A nanobody against a C-type lectin domain-containing protein of Enterobius vermicularis

The surface this nanobody covers is a helix and its neighboring loops on a C-type lectin domain-containing protein from the pinworm Enterobius vermicularis. It mixes exposed hydrophobic side chains with charged and polar ones. All structures and binding outcomes here are computed, and none has been measured.

Target sequence: KQQAANCSYPHISVPEIPACYFEVKETGNYSEVSNRCQEHGMHVASVLSKKENDFLLTFLMGKYGNSFEHFLGLTEQGTWEDGSPVSFINGSSRCNVALTRFGWKCRMYTEHSAICKRIKVD

Starting nanobody: QVQLVESGGGLVQAGGSLRLSCAASGLTFSLYLMGWFRQAPGKEREFVAAIIWDGTTFYADSVKGRFTISRDNSKNTQYLQMNSLKPEDTAVYYCAAVLDVSEDDNDSSAYWGQGTQVTVSS

Backbone model:
């Protein structure tokens, strides 16, 4: 059965993928936004397919237009913070990346918002 | 040029229903990611729902179970069915379309309509 029903306000559920999302709007470096995600019981988001990337792009571009950059959970080792296997890449890798309208871009020394995600098991 | 036109807004009592429509010209919906956003006075625009090219849907937790997004590619129109409306749903509702351009360039563009007012009285 779907795990999306366990998402609570103000999270966003994904019916096809059992996951909840949350936006950390306050900008920070990667460590700061990662800590903020963890305060909500989440990790900075993994992106495991083009379909998931398309959703996040729609969400951010629909909200902010062409001017946004939000951290995703890719580590400097090229792994997802939440431990998911790396099955999809849309730009830079092996660095902390932000999702932009131009794909994933390395953002190692700048501050950004972030997308948090909690993957549901079962 | 791409144009999006929302319709179907209005005044409704709490517990009622409305169906919003977003008709597009200058684009073919099957090439776009589609979504709905809303903005109440004095608040930031917030995500409501999205549907991507293969029909996968995403919803904000605040509307999950009450709102349904759909599209009819033959009419180049997407819909938001809003049931069990609450006063906190009062907002201007905007439809958005995000073009996912060439994979090599990853240069996406977003388009918005002018919005349709939804007012839910208690």

Numbering runs sequentially along each chain and follows no antibody scheme. At the start, the binder's framework and all three CDR loops meet the target helix between K50 and G62, while CDR3 also reaches the target loop holding R101, F102 and G103. Each step alters the working design, the best so far, and its changes carry forward only if the prediction improves.

What happens with F58->L in the binder's CDR2? Predicted affinity decreases sharply. The phenylalanine rests against target V14 and F55, and with leucine the binder cannot be placed reliably. A smaller, nonaromatic side chain probably covers this hydrophobic patch less well.

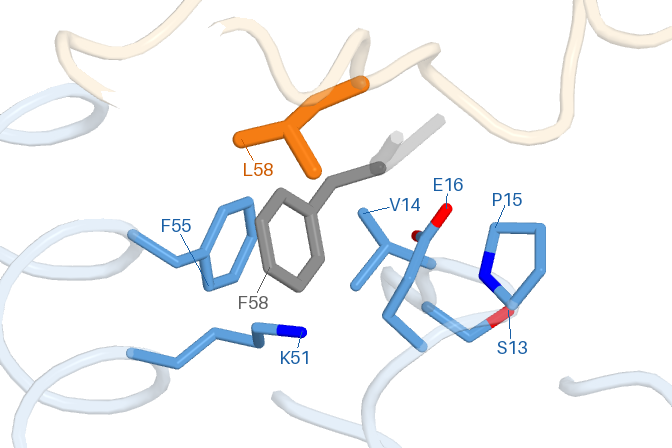
F58->L near target V14 and F55, with the old side chain gray, the new one orange and target residues blue. Only one of the repeated predictions is pictured each time, with dashes for its possible hydrogen bonds; the discussion ignores those that don't recur across predictions.

How does S109->W in CDR3 fare? The variant is a much poorer predicted binder. Serine only grazes target M61 and N66, and tryptophan leaves the binding arrangement uncertain. There may be too little room for its double ring.

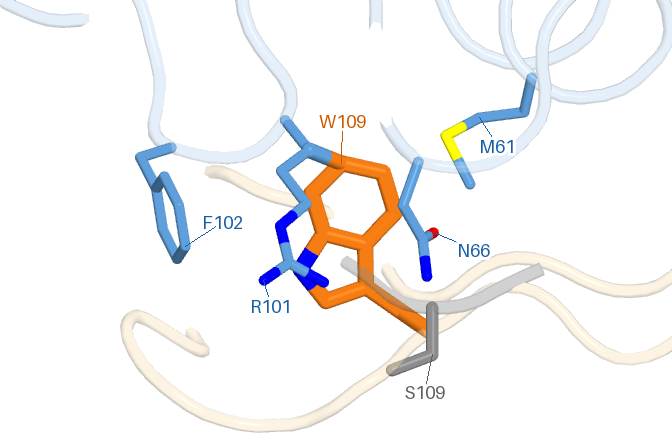
S109->W beside target M61, N66, R101 and F102.

And S109->D at the same position? This is expected to be a weaker binder. Serine's light touch on target M61 and N66 gives way to a complex too uncertain to interpret. One possible cost is stripping water from a charge that has no good partner.

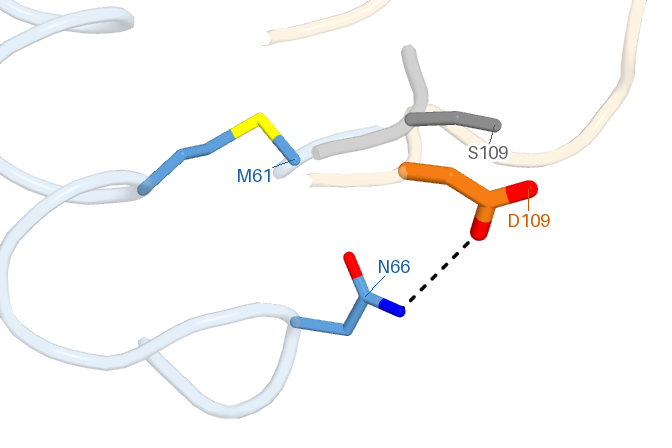
S109->D with target M61 and N66.

What comes of combining F58->Y, D100->I and N106->F? Predicted affinity decreases greatly. In the working design, binder F58 touches target V14 and F55, binder D100 forms a salt bridge with target K50 while lying near the like-charged target D54, and binder N106 hydrogen-bonds to target N90 beside F102 and G103. The variant has no dependable placement, and the loss cannot be assigned to any one change.

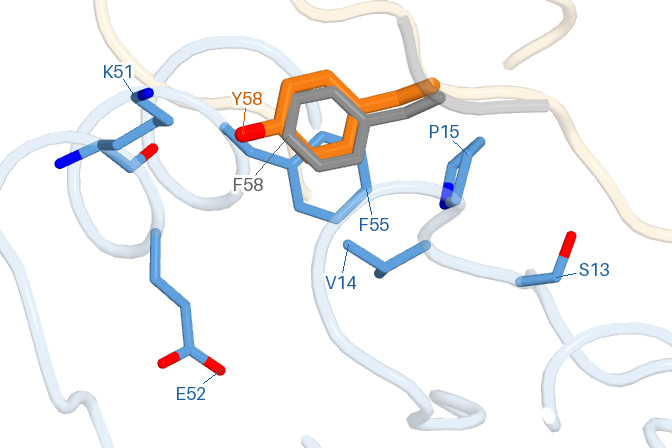
F58->Y, laid onto the earlier design's pose, near target V14, K51 and F55.

What about Y59->V in CDR2 with S108->L and A110->L in CDR3? This is a far better predicted binder, and it becomes the working design. Binder Y59 hardly reaches target S13, whereas V59 makes a backbone hydrogen bond to target E16. Binder L108 keeps serine's contact with target M61 and its backbone hydrogen bonds to R101, and now reaches L57 too. Binder L110 stays against target M61 and adds a backbone hydrogen bond to N66.

The whole nanobody also shifts. Its Y32 gains a hydrogen bond to target D54, its F58 meets that aspartate as its L33 leaves it, and its F47 gains target T58, while binder F37 and F47 leave target F59. Fuller hydrophobic cover of target L57 and M61 plausibly helps, though no single change can take the credit.

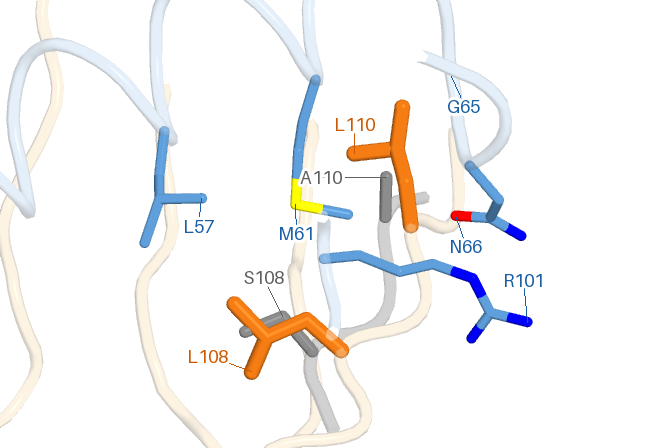
S108->L and A110->L among target L57, M61, N66 and R101.

How does the binder respond to Y32->L, D54->S and D107->R together? It is expected to be a much weaker binder. The changes remove the side chains behind three polar links: binder Y32's hydrogen bond to target D54, binder D54's salt bridge to target K50, and binder D107's salt bridge to target R101. No trustworthy complex emerges, so their separate costs are unclear.

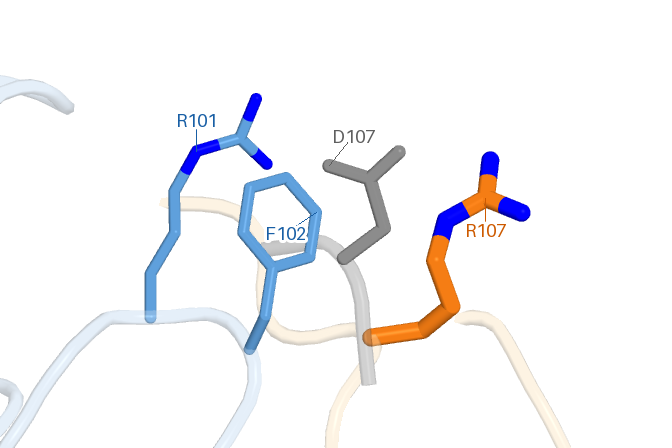
D107->R near target R101 and F102.

Does L108->I, a swap between isomers, matter? Predicted affinity decreases steeply. Leucine lies against target L57 and M61 while its backbone bonds to R101, but isoleucine yields no reliable arrangement. Branching at the beta carbon, next to the backbone, may disturb both the fit and those bonds.

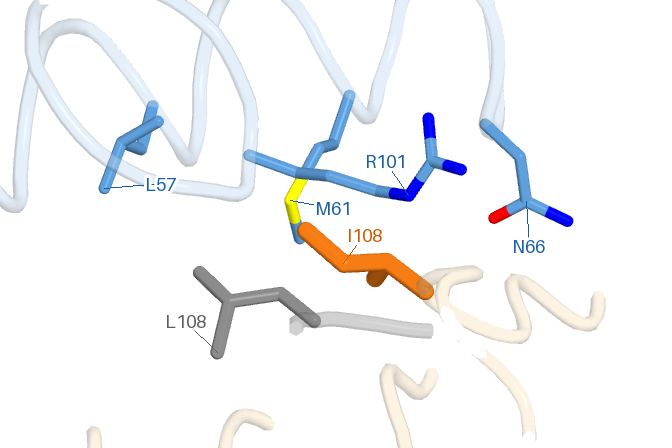
L108->I with target L57, M61, N66 and R101.

What does D107->R do alone? It gives a poorer predicted binder. Arginine keeps the contact with target F102 but loses the salt bridge to R101, putting like charges near each other. Binder L108 also loses target L57, and binder I52 loses target D54. Gains elsewhere, including a salt bridge from binder E44 to target K63, apparently fail to compensate.

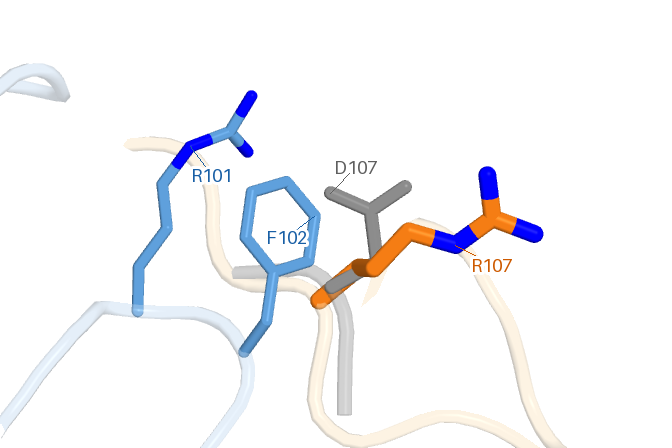
D107->R beside target R101 and F102.

Where do Y32->F, S109->A and L110->F lead? Predicted affinity decreases. Removing the hydroxyls at binder positions 32 and 109 removes their hydrogen bonds to target D54 and N66, respectively. Binder F110 keeps leucine's contacts and adds target G62 and G65, yet binder I52, T56 and L108 each lose a contact with the helix. The larger ring may unsettle the fit, but its effect is not isolated.

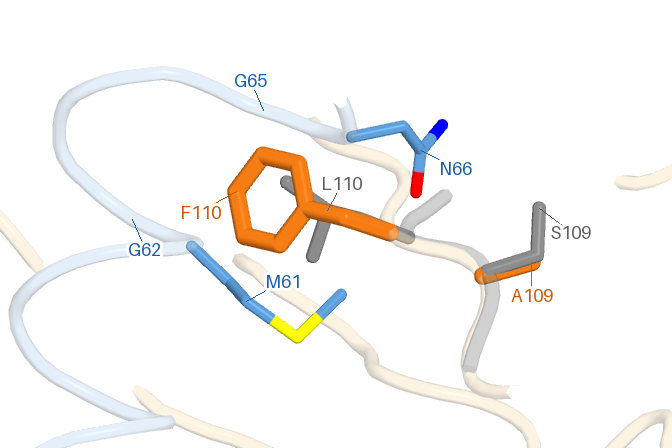
L110->F and S109->A near target M61, G62, G65 and N66.

What follows from S109->V? Predicted affinity increases, and valine joins the working design. Serine by now hydrogen-bonds to target N66, whereas valine merely brushes M61, N66 and R101. The contacts do not explain the gain. Valine's preference for an extended backbone might steady the loop between binder L108 and L110.

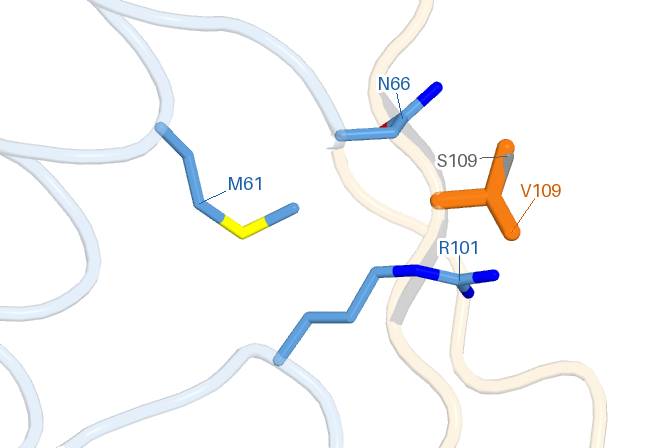
S109->V with target M61, N66 and R101.

How do L33->I, T57->I and L108->Q fare as a set? The result is a far poorer predicted binder. Beforehand, binder L33 touches target T58, binder T57 skims target E16, and binder L108 covers target L57 and M61. Afterward the nanobody has no settled position. Polar glutamine seems ill suited to that hydrophobic pair, although either isoleucine could contribute.

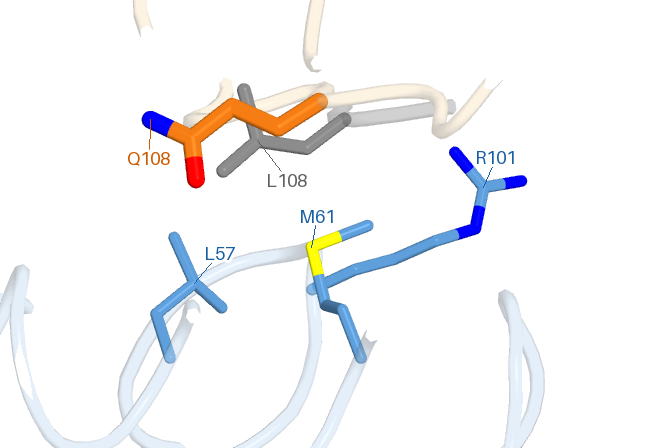
L108->Q near target L57, M61 and R101.

And L108->T by itself? A much weaker binder is expected. Leucine's fit against target L57, M61 and R101 gives way to an unreliable model. Threonine is shorter, more polar and, like isoleucine, beta-branched, which supports the idea that shape matters here.

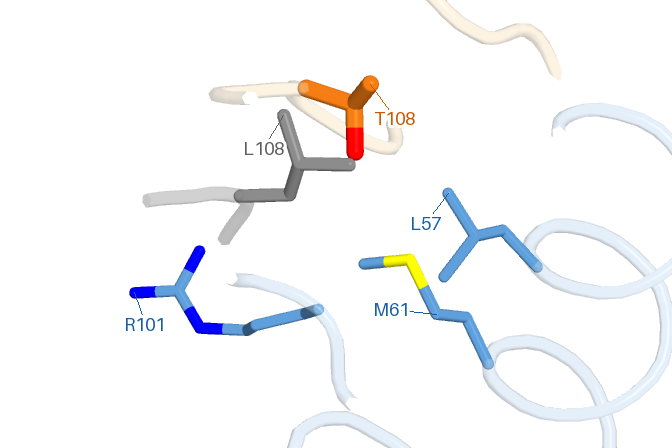
L108->T beside target L57, M61 and R101.

What is the effect of I52->L, N106->F and L110->A? Predicted affinity decreases by a wide margin. Binder residue 52 trades target D54 for K51, residue 106 adds target G103 to F102, and residue 110 keeps its links to target M61 and N66. Elsewhere, binder F58 leaves target D54 and binder V59 loses its backbone bond to target E16. This suggests a loosened CDR2, without showing which change is responsible.

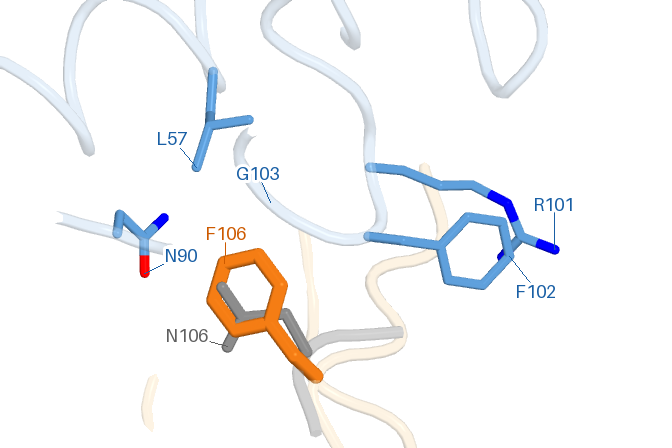
N106->F among target L57, N90, F102 and G103.

How does an aromatic ring do in L108->Y? The variant is a poorer predicted binder. Tyrosine retains leucine's contacts with target L57 and M61 and the backbone bonds, and also leans on R101, while binder N106 gains a hydrogen bond to target N90. These contacts do not account for the decline, though the ring may fit less comfortably.

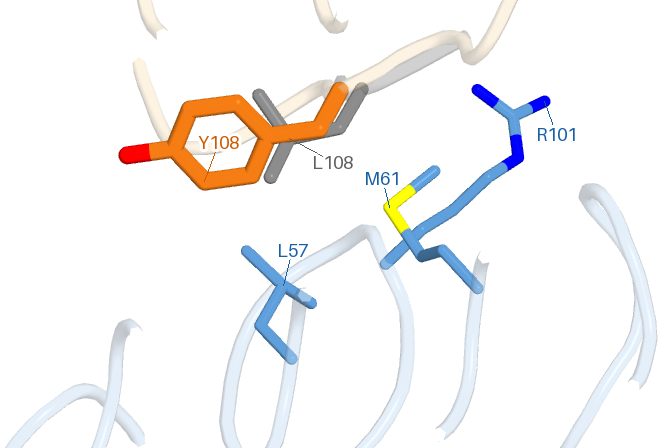
L108->Y with target L57, M61 and R101.

What does N106->F do alone? It is expected to make a stronger binder, and it is kept. Asparagine touches only target F102 in the working design, while phenylalanine spans L57, F102 and G103, probably extending the hydrophobic cover from helix to loop. The earlier loss alongside I52->L and L110->A therefore points to one or both of those changes, or to the combination.

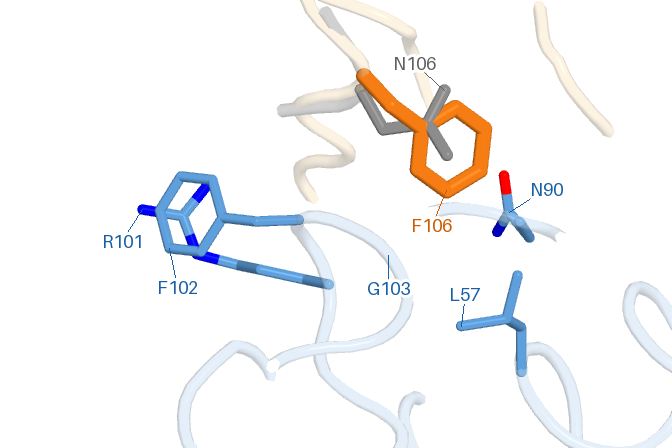
N106->F near target L57, N90, F102 and G103.

The best design overall carries Y59->V, N106->F, S108->L, S109->V and A110->L, and is a far better predicted binder than the start, with a confidently modelled interface.

Final nanobody: QVQLVESGGGLVQAGGSLRLSCAASGLTFSLYLMGWFRQAPGKEREFVAAIIWDGTTFVADSVKGRFTISRDNSKNTQYLQMNSLKPEDTAVYYCAAVLDVSEDDFDLVLYWGQGTQVTVSS

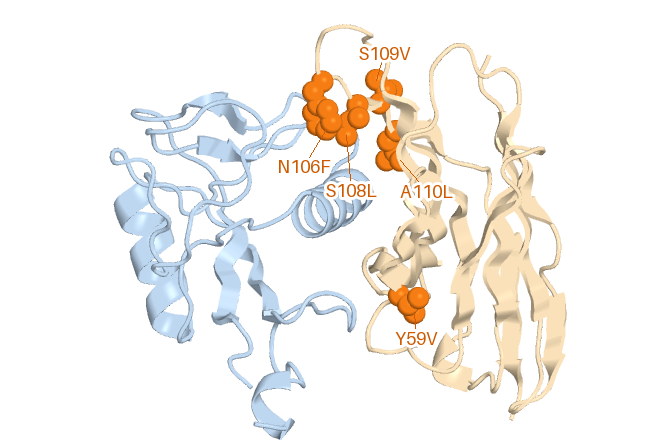
The final complex, with the target pale blue, the binder pale orange and side chains that differ from the start as orange spheres.

The predictions favor a hydrophobic CDR3 face over target L57, M61 and F102, with phenylalanine at binder position 106, leucine at 108 and, on less direct evidence, leucine at 110. Backbone hydrogen bonds from binder 108, 110 and 59 tie the nanobody to target R101, N66 and E16, respectively. The models also favor an acidic binder residue 107 opposite target R101, a compact valine at 109, and phenylalanine at 58 against target F55. Binder Y32 and I52 meet target D54 and seem worth keeping, although they are changed only in combinations.

In the binder, the predictions argue against beta-branching or tyrosine at 108, a positive charge at 107, tryptophan or aspartate at 109, and leucine at 58.